Changing a minibinder against a Nocardioides ester cyclase

Our target is the ester cyclase from Nocardioides sp. GY 10113.

Target sequence: MPSTPPDIRPCRCPTGTGVLMGHSDTQRLMHRLFNDRDFASMTEHLADDVTLIDVPSGGTYRGPEEAIDYLAEWARGFSTATVADASYLEGPGHSVCFFLAKGRNDGEFAGMPPTNETIAVPFCEVATYAADGRTETVRFYYDAVTIMTQLGILIADDEEYDDEFDEEDLRTTAEGE

Starting minibinder: MDKNLSPVQKQLYYFLRIAINLKEQGDDKGAKKVIREIKKILKENDSDDLKEVKKEVKEFLKR

A model of the two together, with the target as the first chain:
């Protein structure tokens, strides 16, 4: 099983660029652009009607601006965030990437204050492409419980669940409706 | 992301969506962990701007 990332430079010969890149080549380029925080170049590869879905959180982001805002939030929450150990598969009209999302939580993420913990969590990214080669949909699959556990937000699996909490506690001084 | 939400509101909505999805996927153990964190955050935070998210959490828990 390969542990070394492949050479992902998209094109080394400008005079040979009359052929469309394969979908996995486009996905690889987008990951390099993300690692470089080159969101402007990433936008150029997104369809006007792109839809990005964060499957574990149910977040749906429509259009390039929202899709880039989603990616930028990860980058702000994890300033060292990188796509690492990536493997790419290509099929008709789509590509799939298995990668390791790595980074230290040194910024606010999804309203959570920084924990300064490090994550390393496997992701699967499924991308589909419009006829012109621009990215049309992106779906991210990963284990959100694992991320939150690595961040120290959730307890580890080997701890007992305490179910003593009661809904009645929710209606104290905040109940003023 | 809704930029008008407070950090605690963002956190609660984020966790709530995750808990809903975990439950729909049949991961009851994972959902319980996230629900426990939601309840802890609500118990530790007493703010008028949490009224709407608190209603949504209550509706989810009634299932």
């Amino acid at each position: 099983m390969p542990s070394t990332p492949p050479d992902i430079r998209p094109c080394r010969c400008p005079t040979g660029t009359g052929v469309l890149m394969g979908h996995s080549d486009t996905q690889r380029l987008m990951h390099r652009l993300f690692n470089d925080r080159d969101f402007a170049s990433m936008t150029e590869h997104l369809a006007d009607d792109v839809t990005l879905i964060d499957v574990p959180s149910g977040g749906t982001y429509r259009g390039p601006e929202e899709a880039i805002d989603y990616l930028a939030e990860w980058a702000r929450g994890f300033s060292t965030a990188t796509v690492a150990d990536a493997s790419y598969l290509e099929g008709p009209g789509h590509s799939v990437c298995f990668f390791l999302a790595k980074g230290r939580n040194d910024g606010e993420f999804a309203g959570m204050p920084p924990t300064n913990e490090t994550i390393a969590v496997p992701f699967c990214e499924v991308a589909t492409y419009a006829a012109d080669g621009r990215t049309e949909t992106v779906r991210f699959y990963y284990d959100a419980v694992t991320i939150m556990t690595q961040l120290g937000i959730l307890i580890a699996d080997d701890e007992e669940y305490d179910d003593e909490f009661d809904e009645e506690d929710l209606r104290t001084t905040a109940e003023g409706e | 992301m809704d930029k008008n939400l407070s950090p605690v509101q963002k956190q609660l909505y984020y966790f709530l969506r995750i808990a809903i999805n975990l439950k729909e996927q049949g991961d009851d153990k994972g959902a319980k962990k996230v629900i426990r964190e939601i309840k802890k955050i609500l118990k530790e935070n007493d703010s008028d701007d949490l009224k709407e998210v608190k209603k949504e959490v209550k509706e989810f828990l009634k299932r």

Every structure and every effect on binding we discuss is computed, not measured.

Step 1. We change the binder's Lys32 to Glu and Arg36 to Leu, both in helix 2, and the pair is predicted to be neutral. Position 32 has no lasting target contact in either form. Arg36 rests on the target's Ile155, whereas leucine only grazes Phe165, so that packing seems dispensable. We keep the starting design.

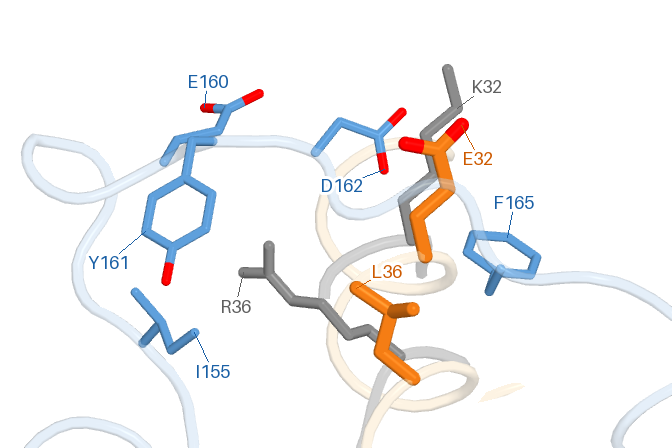
Arg36 to Leu and Lys32 to Glu near target Ile155, Tyr161 and Phe165, with old side chains gray, new ones orange and target residues blue. Here and below, any dashes link polar atoms that lie close in one sampled model; the description keeps to bonds found in a majority of the models.

Step 2. Changing Tyr14 to Glu and Ile18 to Lys, in helix 1, gives a far poorer predicted binder. Tyr14 lies against the target's Ser57, Ala110 and Met112, and Ile18 against Ser57, Ala144 and Met148. The variant has no reliable docked position. Putting charges on this largely nonpolar surface is the likely problem, though we cannot apportion the blame. We discard both changes.

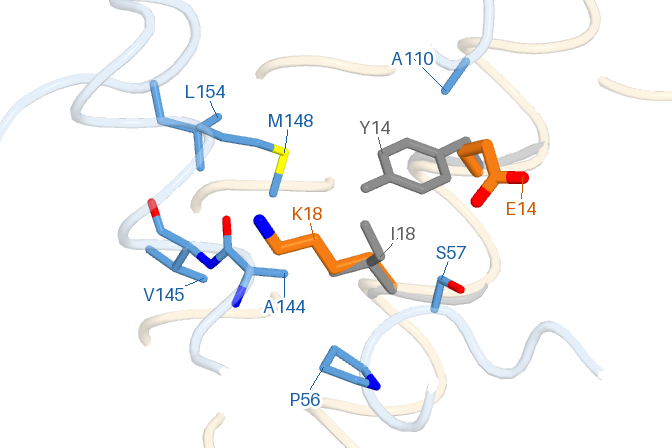
Tyr14 to Glu and Ile18 to Lys, laid onto the earlier design's pose, with target Ser57, Ala110, Ala144 and Met148.

Step 3. Next come Asp46 to Pro, in a loop, and Lys51 to Glu, in helix 3. The predicted effect is neutral. Proline gives up Asp46's hydrogen bond to the target's Thr173, while Glu51, replacing an unengaged lysine, packs against Thr172 and Thr173 and hydrogen-bonds to the latter. Perhaps one anchor simply replaces another. The starting design stays.

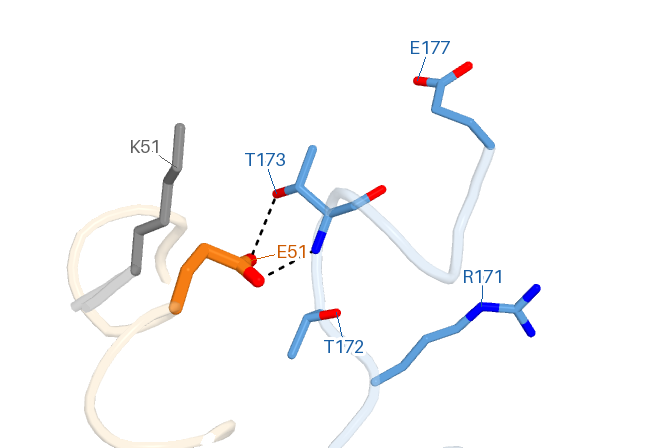
Lys51 to Glu beside target Thr172 and Thr173.

Step 4. Gln11 to Arg, in helix 1, together with Glu37 to Leu, in helix 2, is predicted to be beneficial. Arg11 retains the backbone-to-backbone hydrogen bond with the target's Ala110 and the packing on Gly111 and Met112, and it adds a hydrogen bond to the Gly111 backbone. Leu37 meets the target's Ile153 just as glutamate does, but brings a hydrocarbon surface instead of a charge. Nearby, the binder's Val34 gains contact with the target's Met148 as Ile18 loses it. Either change could account for the gain, and both enter the best design so far.

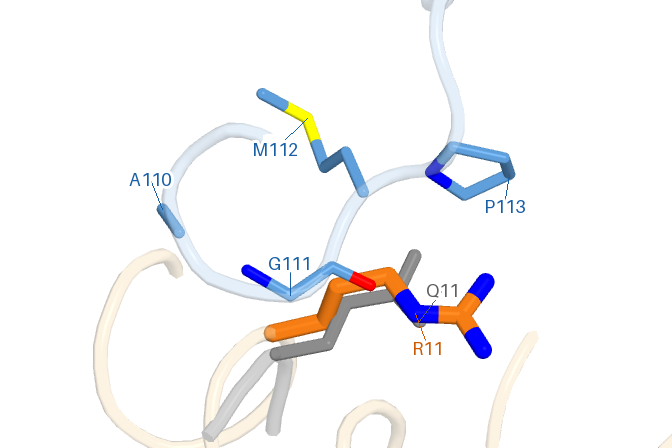
Gln11 to Arg beside target Ala110, Gly111 and Met112.

Step 5. Now we change Arg36 to Lys and, in helix 3, Lys58 to Glu, with a neutral predicted result. In the best design so far, Arg36 packs against the target's Ile155 and Tyr161 and forms a salt bridge with Asp157. Lysine holds none of these contacts, suggesting they contribute little. Position 58 stays unengaged, and we adopt neither change.

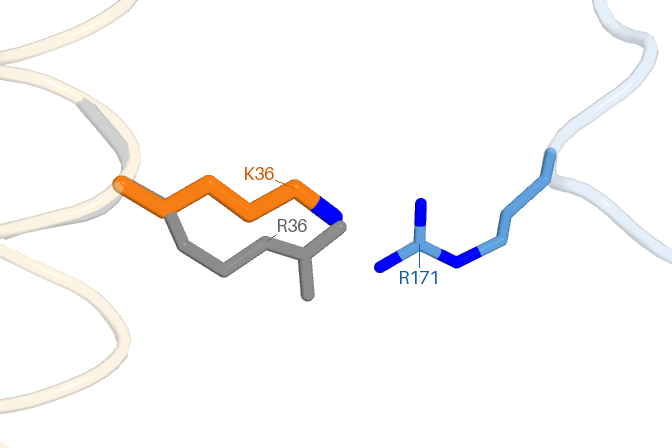
Arg36 to Lys, with the old binder laid onto the new pose and target Arg171 drawn.

Step 6. Met1 to His with Arg36 to Leu is predicted to be neutral. At the binder's N-terminus, histidine loses methionine's contact with the target's Asp69. Leu36 cannot form a salt bridge and merely brushes the target's Glu160 and Asp163. Both losses appear tolerable, and we move on without these changes.

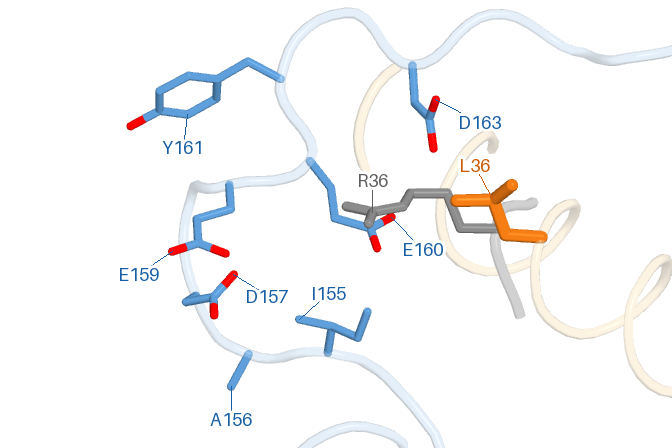
Arg36 to Leu near target Asp157, Glu160 and Asp163.

Step 7. We try Arg36 to Trp and, late in helix 3, Lys62 to Leu. This is neither a better nor a poorer predicted binder. The large indole spreads over the target's Leu154, Ile155, Tyr161 and Glu164, and hydrogen-bonds to Glu164 in place of arginine's salt bridge to Asp157. Position 62 loses a faint touch on the target's Gly176. Broader contact need not bring a benefit, and we keep neither change.

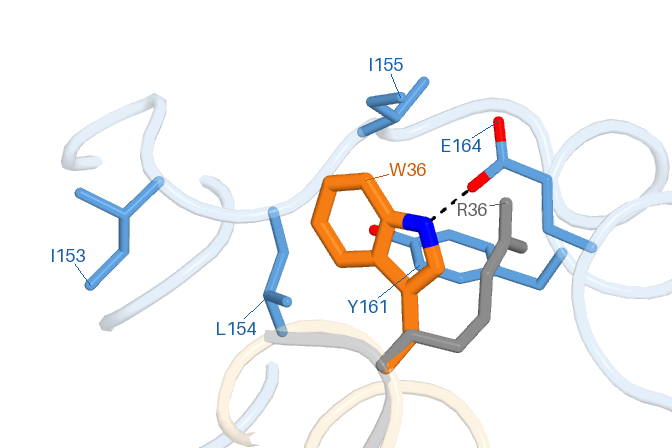
Arg36 to Trp, with the old binder laid onto the new pose, near target Leu154, Ile155, Tyr161 and Glu164.

Step 8. Val34 to Thr and Lys43 to Asn, both in helix 2, are together predicted to be deleterious. Threonine replaces one of valine's methyl groups with a hydroxyl, and its contact with the target's Met148 becomes marginal. The shorter Asn43 loses lysine's packing against the target's Phe165. Either loss of nonpolar contact could be responsible, so Val34 and Lys43 remain.

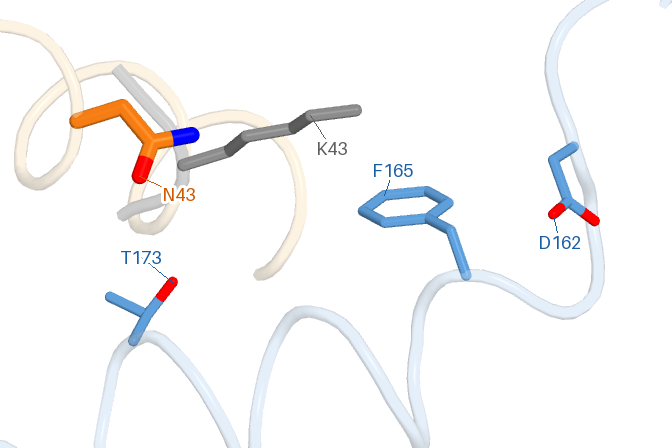
Lys43 to Asn near target Asp162, Phe165 and Thr173.

Step 9. In helix 3, we change Lys58 to Arg and Glu59 to Arg, and the prediction is neutral. Neither original residue holds on to the target. Arg58 reaches the target's Ala174 but also approaches the positive charge of Arg171, which may offset that contact. Arg59 stays free. We retain neither.

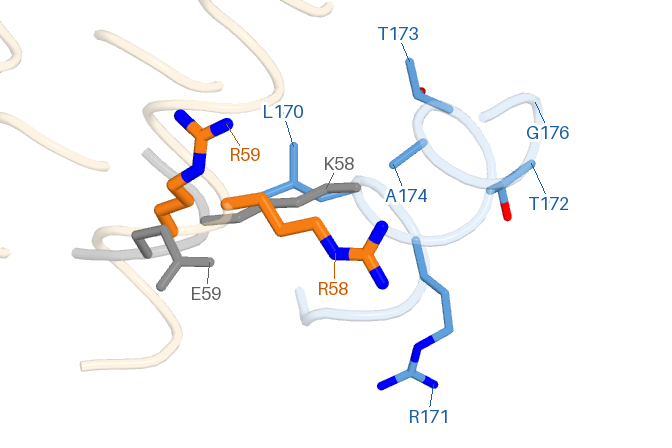
Lys58 to Arg and Glu59 to Arg near target Arg171 and Ala174.

Step 10. Arg36 to Gln, paired with Lys54 to Arg in helix 3, leaves predicted binding about the same. Glutamine trades arginine's packing and salt bridge for a hydrogen bond to the backbone of the target's Tyr161, and position 54 makes no steady contact either way. The binder shifts on the target, and its Arg11 loses the hydrogen bond to Gly111, without evident cost. The step 4 design stands.

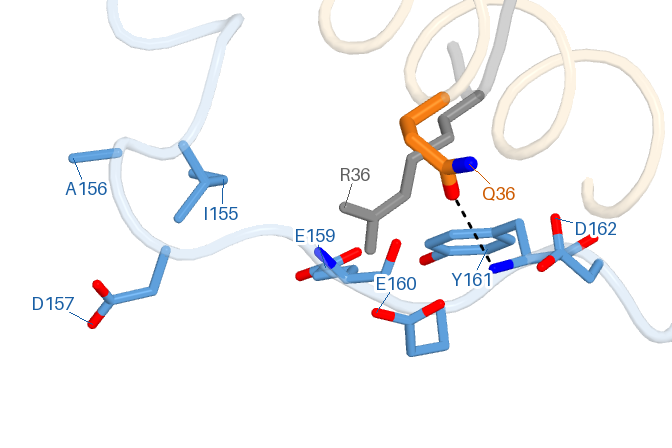
Arg36 to Gln near target Ile155, Asp157 and Tyr161.

Step 11. With Met1 to Ser and Leu37 to Phe, we get a poorer predicted binder. Serine drops the contact with the target's Asp69, a loss tolerated in step 6, so suspicion falls on position 37. Phenylalanine keeps the target's Ile153 and adds Met148, while the binder's Lys40 comes off Ile155. The ring may fit less comfortably than leucine, though the contacts do not establish this. We drop both changes.

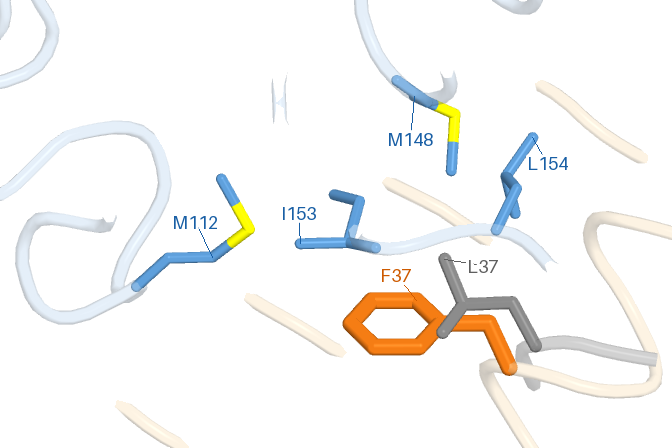
Leu37 to Phe beside target Met148 and Ile153.

Step 12. The combination of Met1 to Val and Val57 to Ile is predicted to be neutral. The target's Asp69 again loses its partner. In the binder's helix 3, Val57 only skims the target's Leu170, and isoleucine makes no lasting contact despite its extra carbon. Both positions look peripheral, and we leave them as they are.

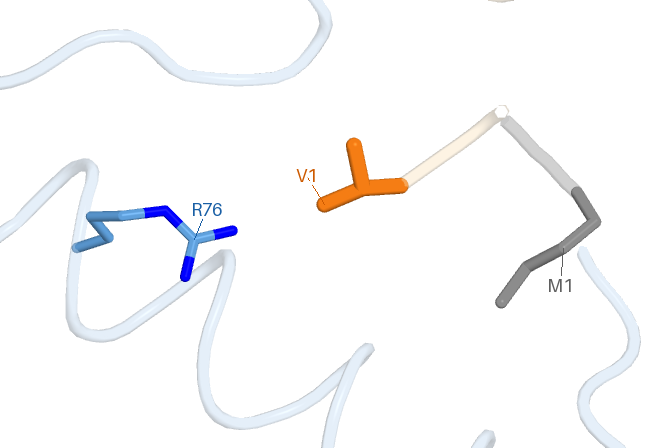
Met1 to Val, with the old binder laid onto the new pose and target Arg76 drawn.

Step 13. Back in helix 2, we change Leu37 to Met and Lys39 to Ile, which is predicted to be deleterious. Met37 touches the target's Leu154 as well as Ile153. Ile39 gives up lysine's packing on the target's Phe165 and scarcely reaches Leu170. Methionine's flexibility or the thinner contact at 39 might be the cost, but we cannot separate them. Neither is kept.

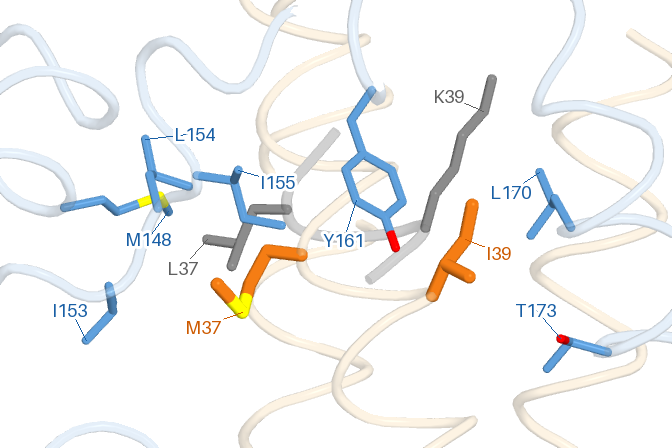
Leu37 to Met and Lys39 to Ile near target Ile153, Leu154 and Leu170.

Step 14. Arg17 to Thr with Ile18 to Gln, in helix 1, is predicted to be strongly deleterious. Arg17 hydrogen-bonds to the backbone of the target's Ser57, and Ile18 packs against Ser57 and Ala144. With the changes, the binder cannot be placed with confidence. Threonine is probably too short for that bond, and glutamine too polar for that surface. As in step 2, a polar residue at 18 accompanies a large setback, but never alone. We discard both.

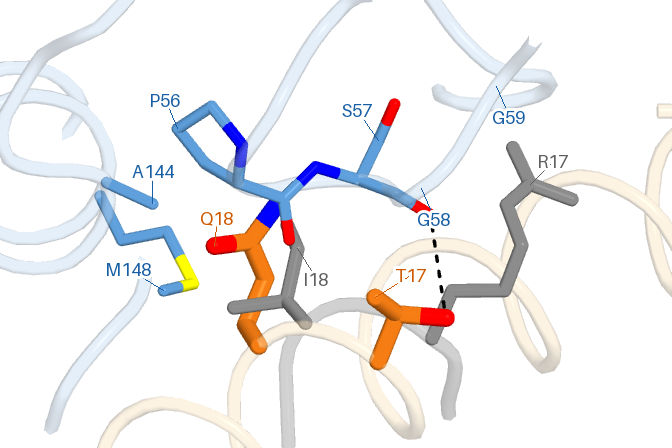
Ile18 to Gln and Arg17 to Thr near target Ser57, Ala144 and Met148.

Step 15. Changing Ile18 to Val and Lys39 to Val yields a poorer predicted binder. Val18 stays on the target's Ser57 but exchanges Ala144 for Met148, and Val39 packs on Leu170 where lysine meets Phe165. The binder's Lys33, Val34 and Lys40 also lose contacts, although Leu37 and Leu61 gain some. This reshuffling does not single out a cause, and we stay with the step 4 design.

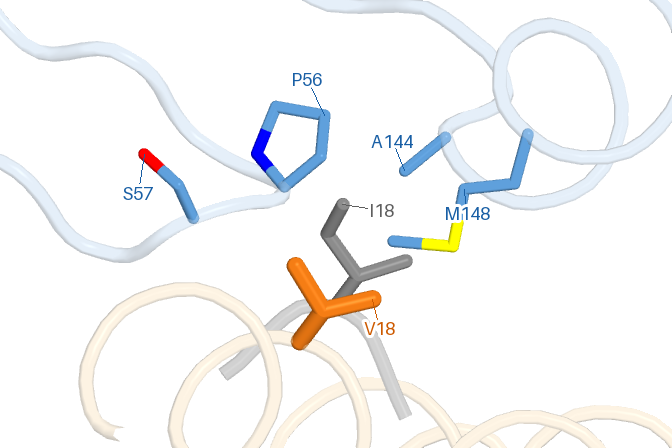
Ile18 to Val near target Ser57, Ala144 and Met148.

Step 16. We combine Asn21 to Val, in helix 1, with Lys39 to Val, and the result is a better predicted binder. Asn21 hydrogen-bonds to the backbone of the target's Val55 and Pro56, whereas valine packs against Pro56. Val39 again trades the target's Phe165 for Leu170, and the binder's Ile18 regains Met148. Nonpolar packing may be worth more here than hydrogen bonds that water could also supply. Val39 appears in step 15 too, which points toward Val21 without isolating it. Both changes join the best design so far.

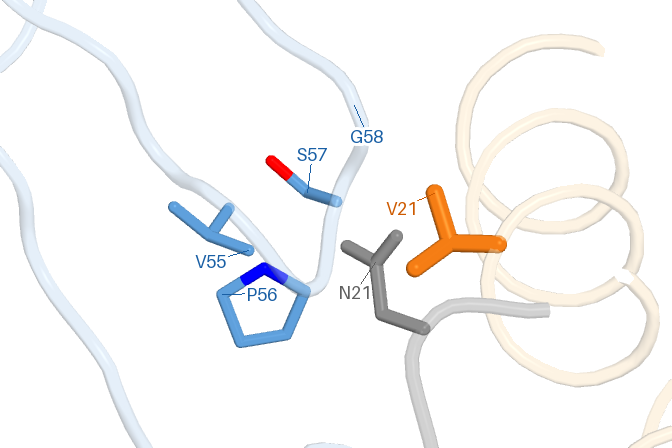
Asn21 to Val beside target Val55 and Pro56.

Step 17. Ile18 to Val, now with Lys33 to Arg in helix 2, is predicted to be deleterious. Valine keeps the target's Ser57 and Met148 but loses Ala144, and the binder's Tyr14 parts from Phe109. Arg33 packs on the target's Leu154 just as lysine does. The visible losses are in helix 1, but they need not be the cause. We keep Ile18 and Lys33.

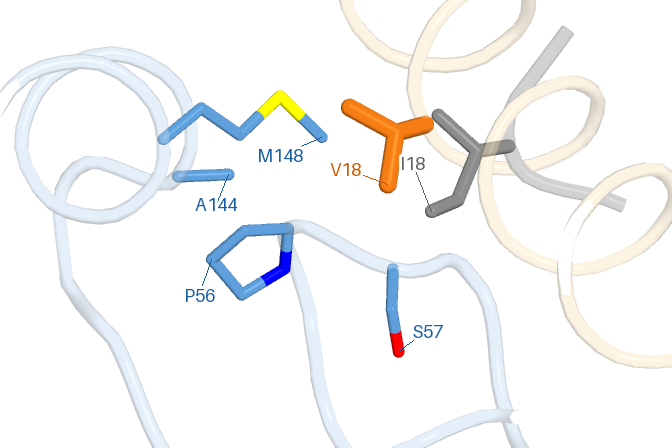
Ile18 to Val with target Pro56, Ser57, Ala144 and Met148.

Step 18. Met1 to Ser with Ile18 to Val is predicted to be neutral. Position 1 is now unengaged with either residue. Val18 again loses the target's Ala144, and the binder's Tyr14 again loses Phe109, so those losses alone do not explain step 17. Valine at 18 can evidently be tolerated, although no variant carrying it comes out ahead. We adopt neither change.

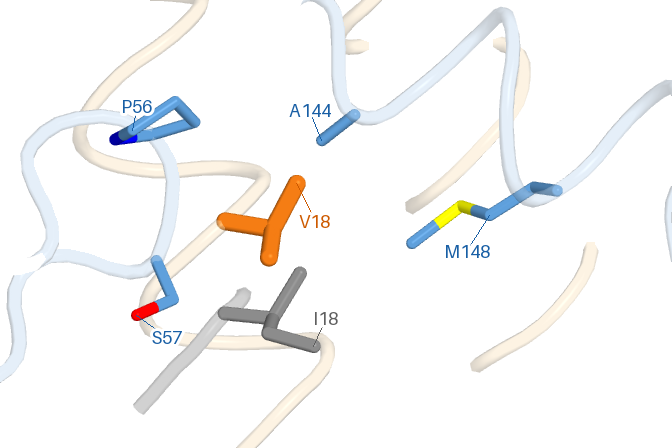
Ile18 to Val beside target Ser57, Ala144 and Met148.

The best design overall is that of step 16, carrying Gln11 to Arg, Asn21 to Val, Glu37 to Leu and Lys39 to Val. It is a better predicted binder than the starting design, and its interface is modelled with confidence.

Final sequence: MDKNLSPVQKRLYYFLRIAIVLKEQGDDKGAKKVIRLIVKILKENDSDDLKEVKKEVKEFLKR

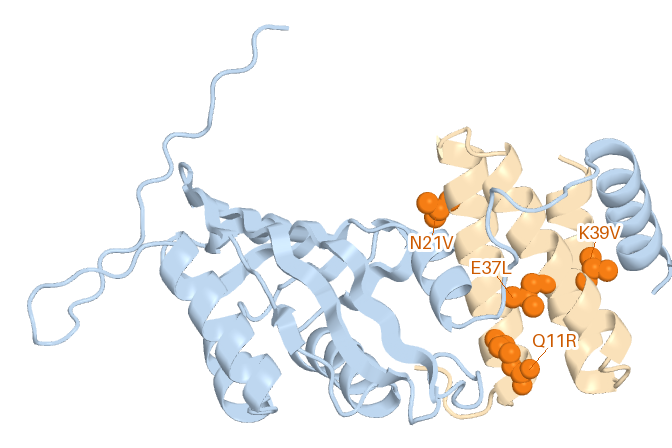
The whole final complex, with the target pale blue, the binder pale orange and side chains that differ from the start as orange spheres.

So what does this target want? The predictions favor a largely nonpolar face on helix 1: an aromatic Tyr14 against the target's Ser57, Phe109 and Ala110, Ile18 against Ser57, Ala144 and Met148, and a compact Val21 on Pro56. The binder's Phe15 and Leu22 extend that face, though neither is tested. Alongside, Arg11 and Arg17 offer long hydrogen-bond donors to the target's backbone at Gly111 and Ser57.

On helix 2, the predictions favor aliphatic side chains: Val34 on the target's Met148, Leu37 on Ile153 and Leu154 and, less certainly, Val39 on Leu170. Binder positions 1 and 36 accept varied residues, and the changes tried in helix 3 bring no predicted gain.

With the caution that every change comes in a pair, the predictions argue against charge at binder position 14, charged or polar residues at 18, threonine at 17 or 34, asparagine at 43, and phenylalanine or methionine in place of Leu37.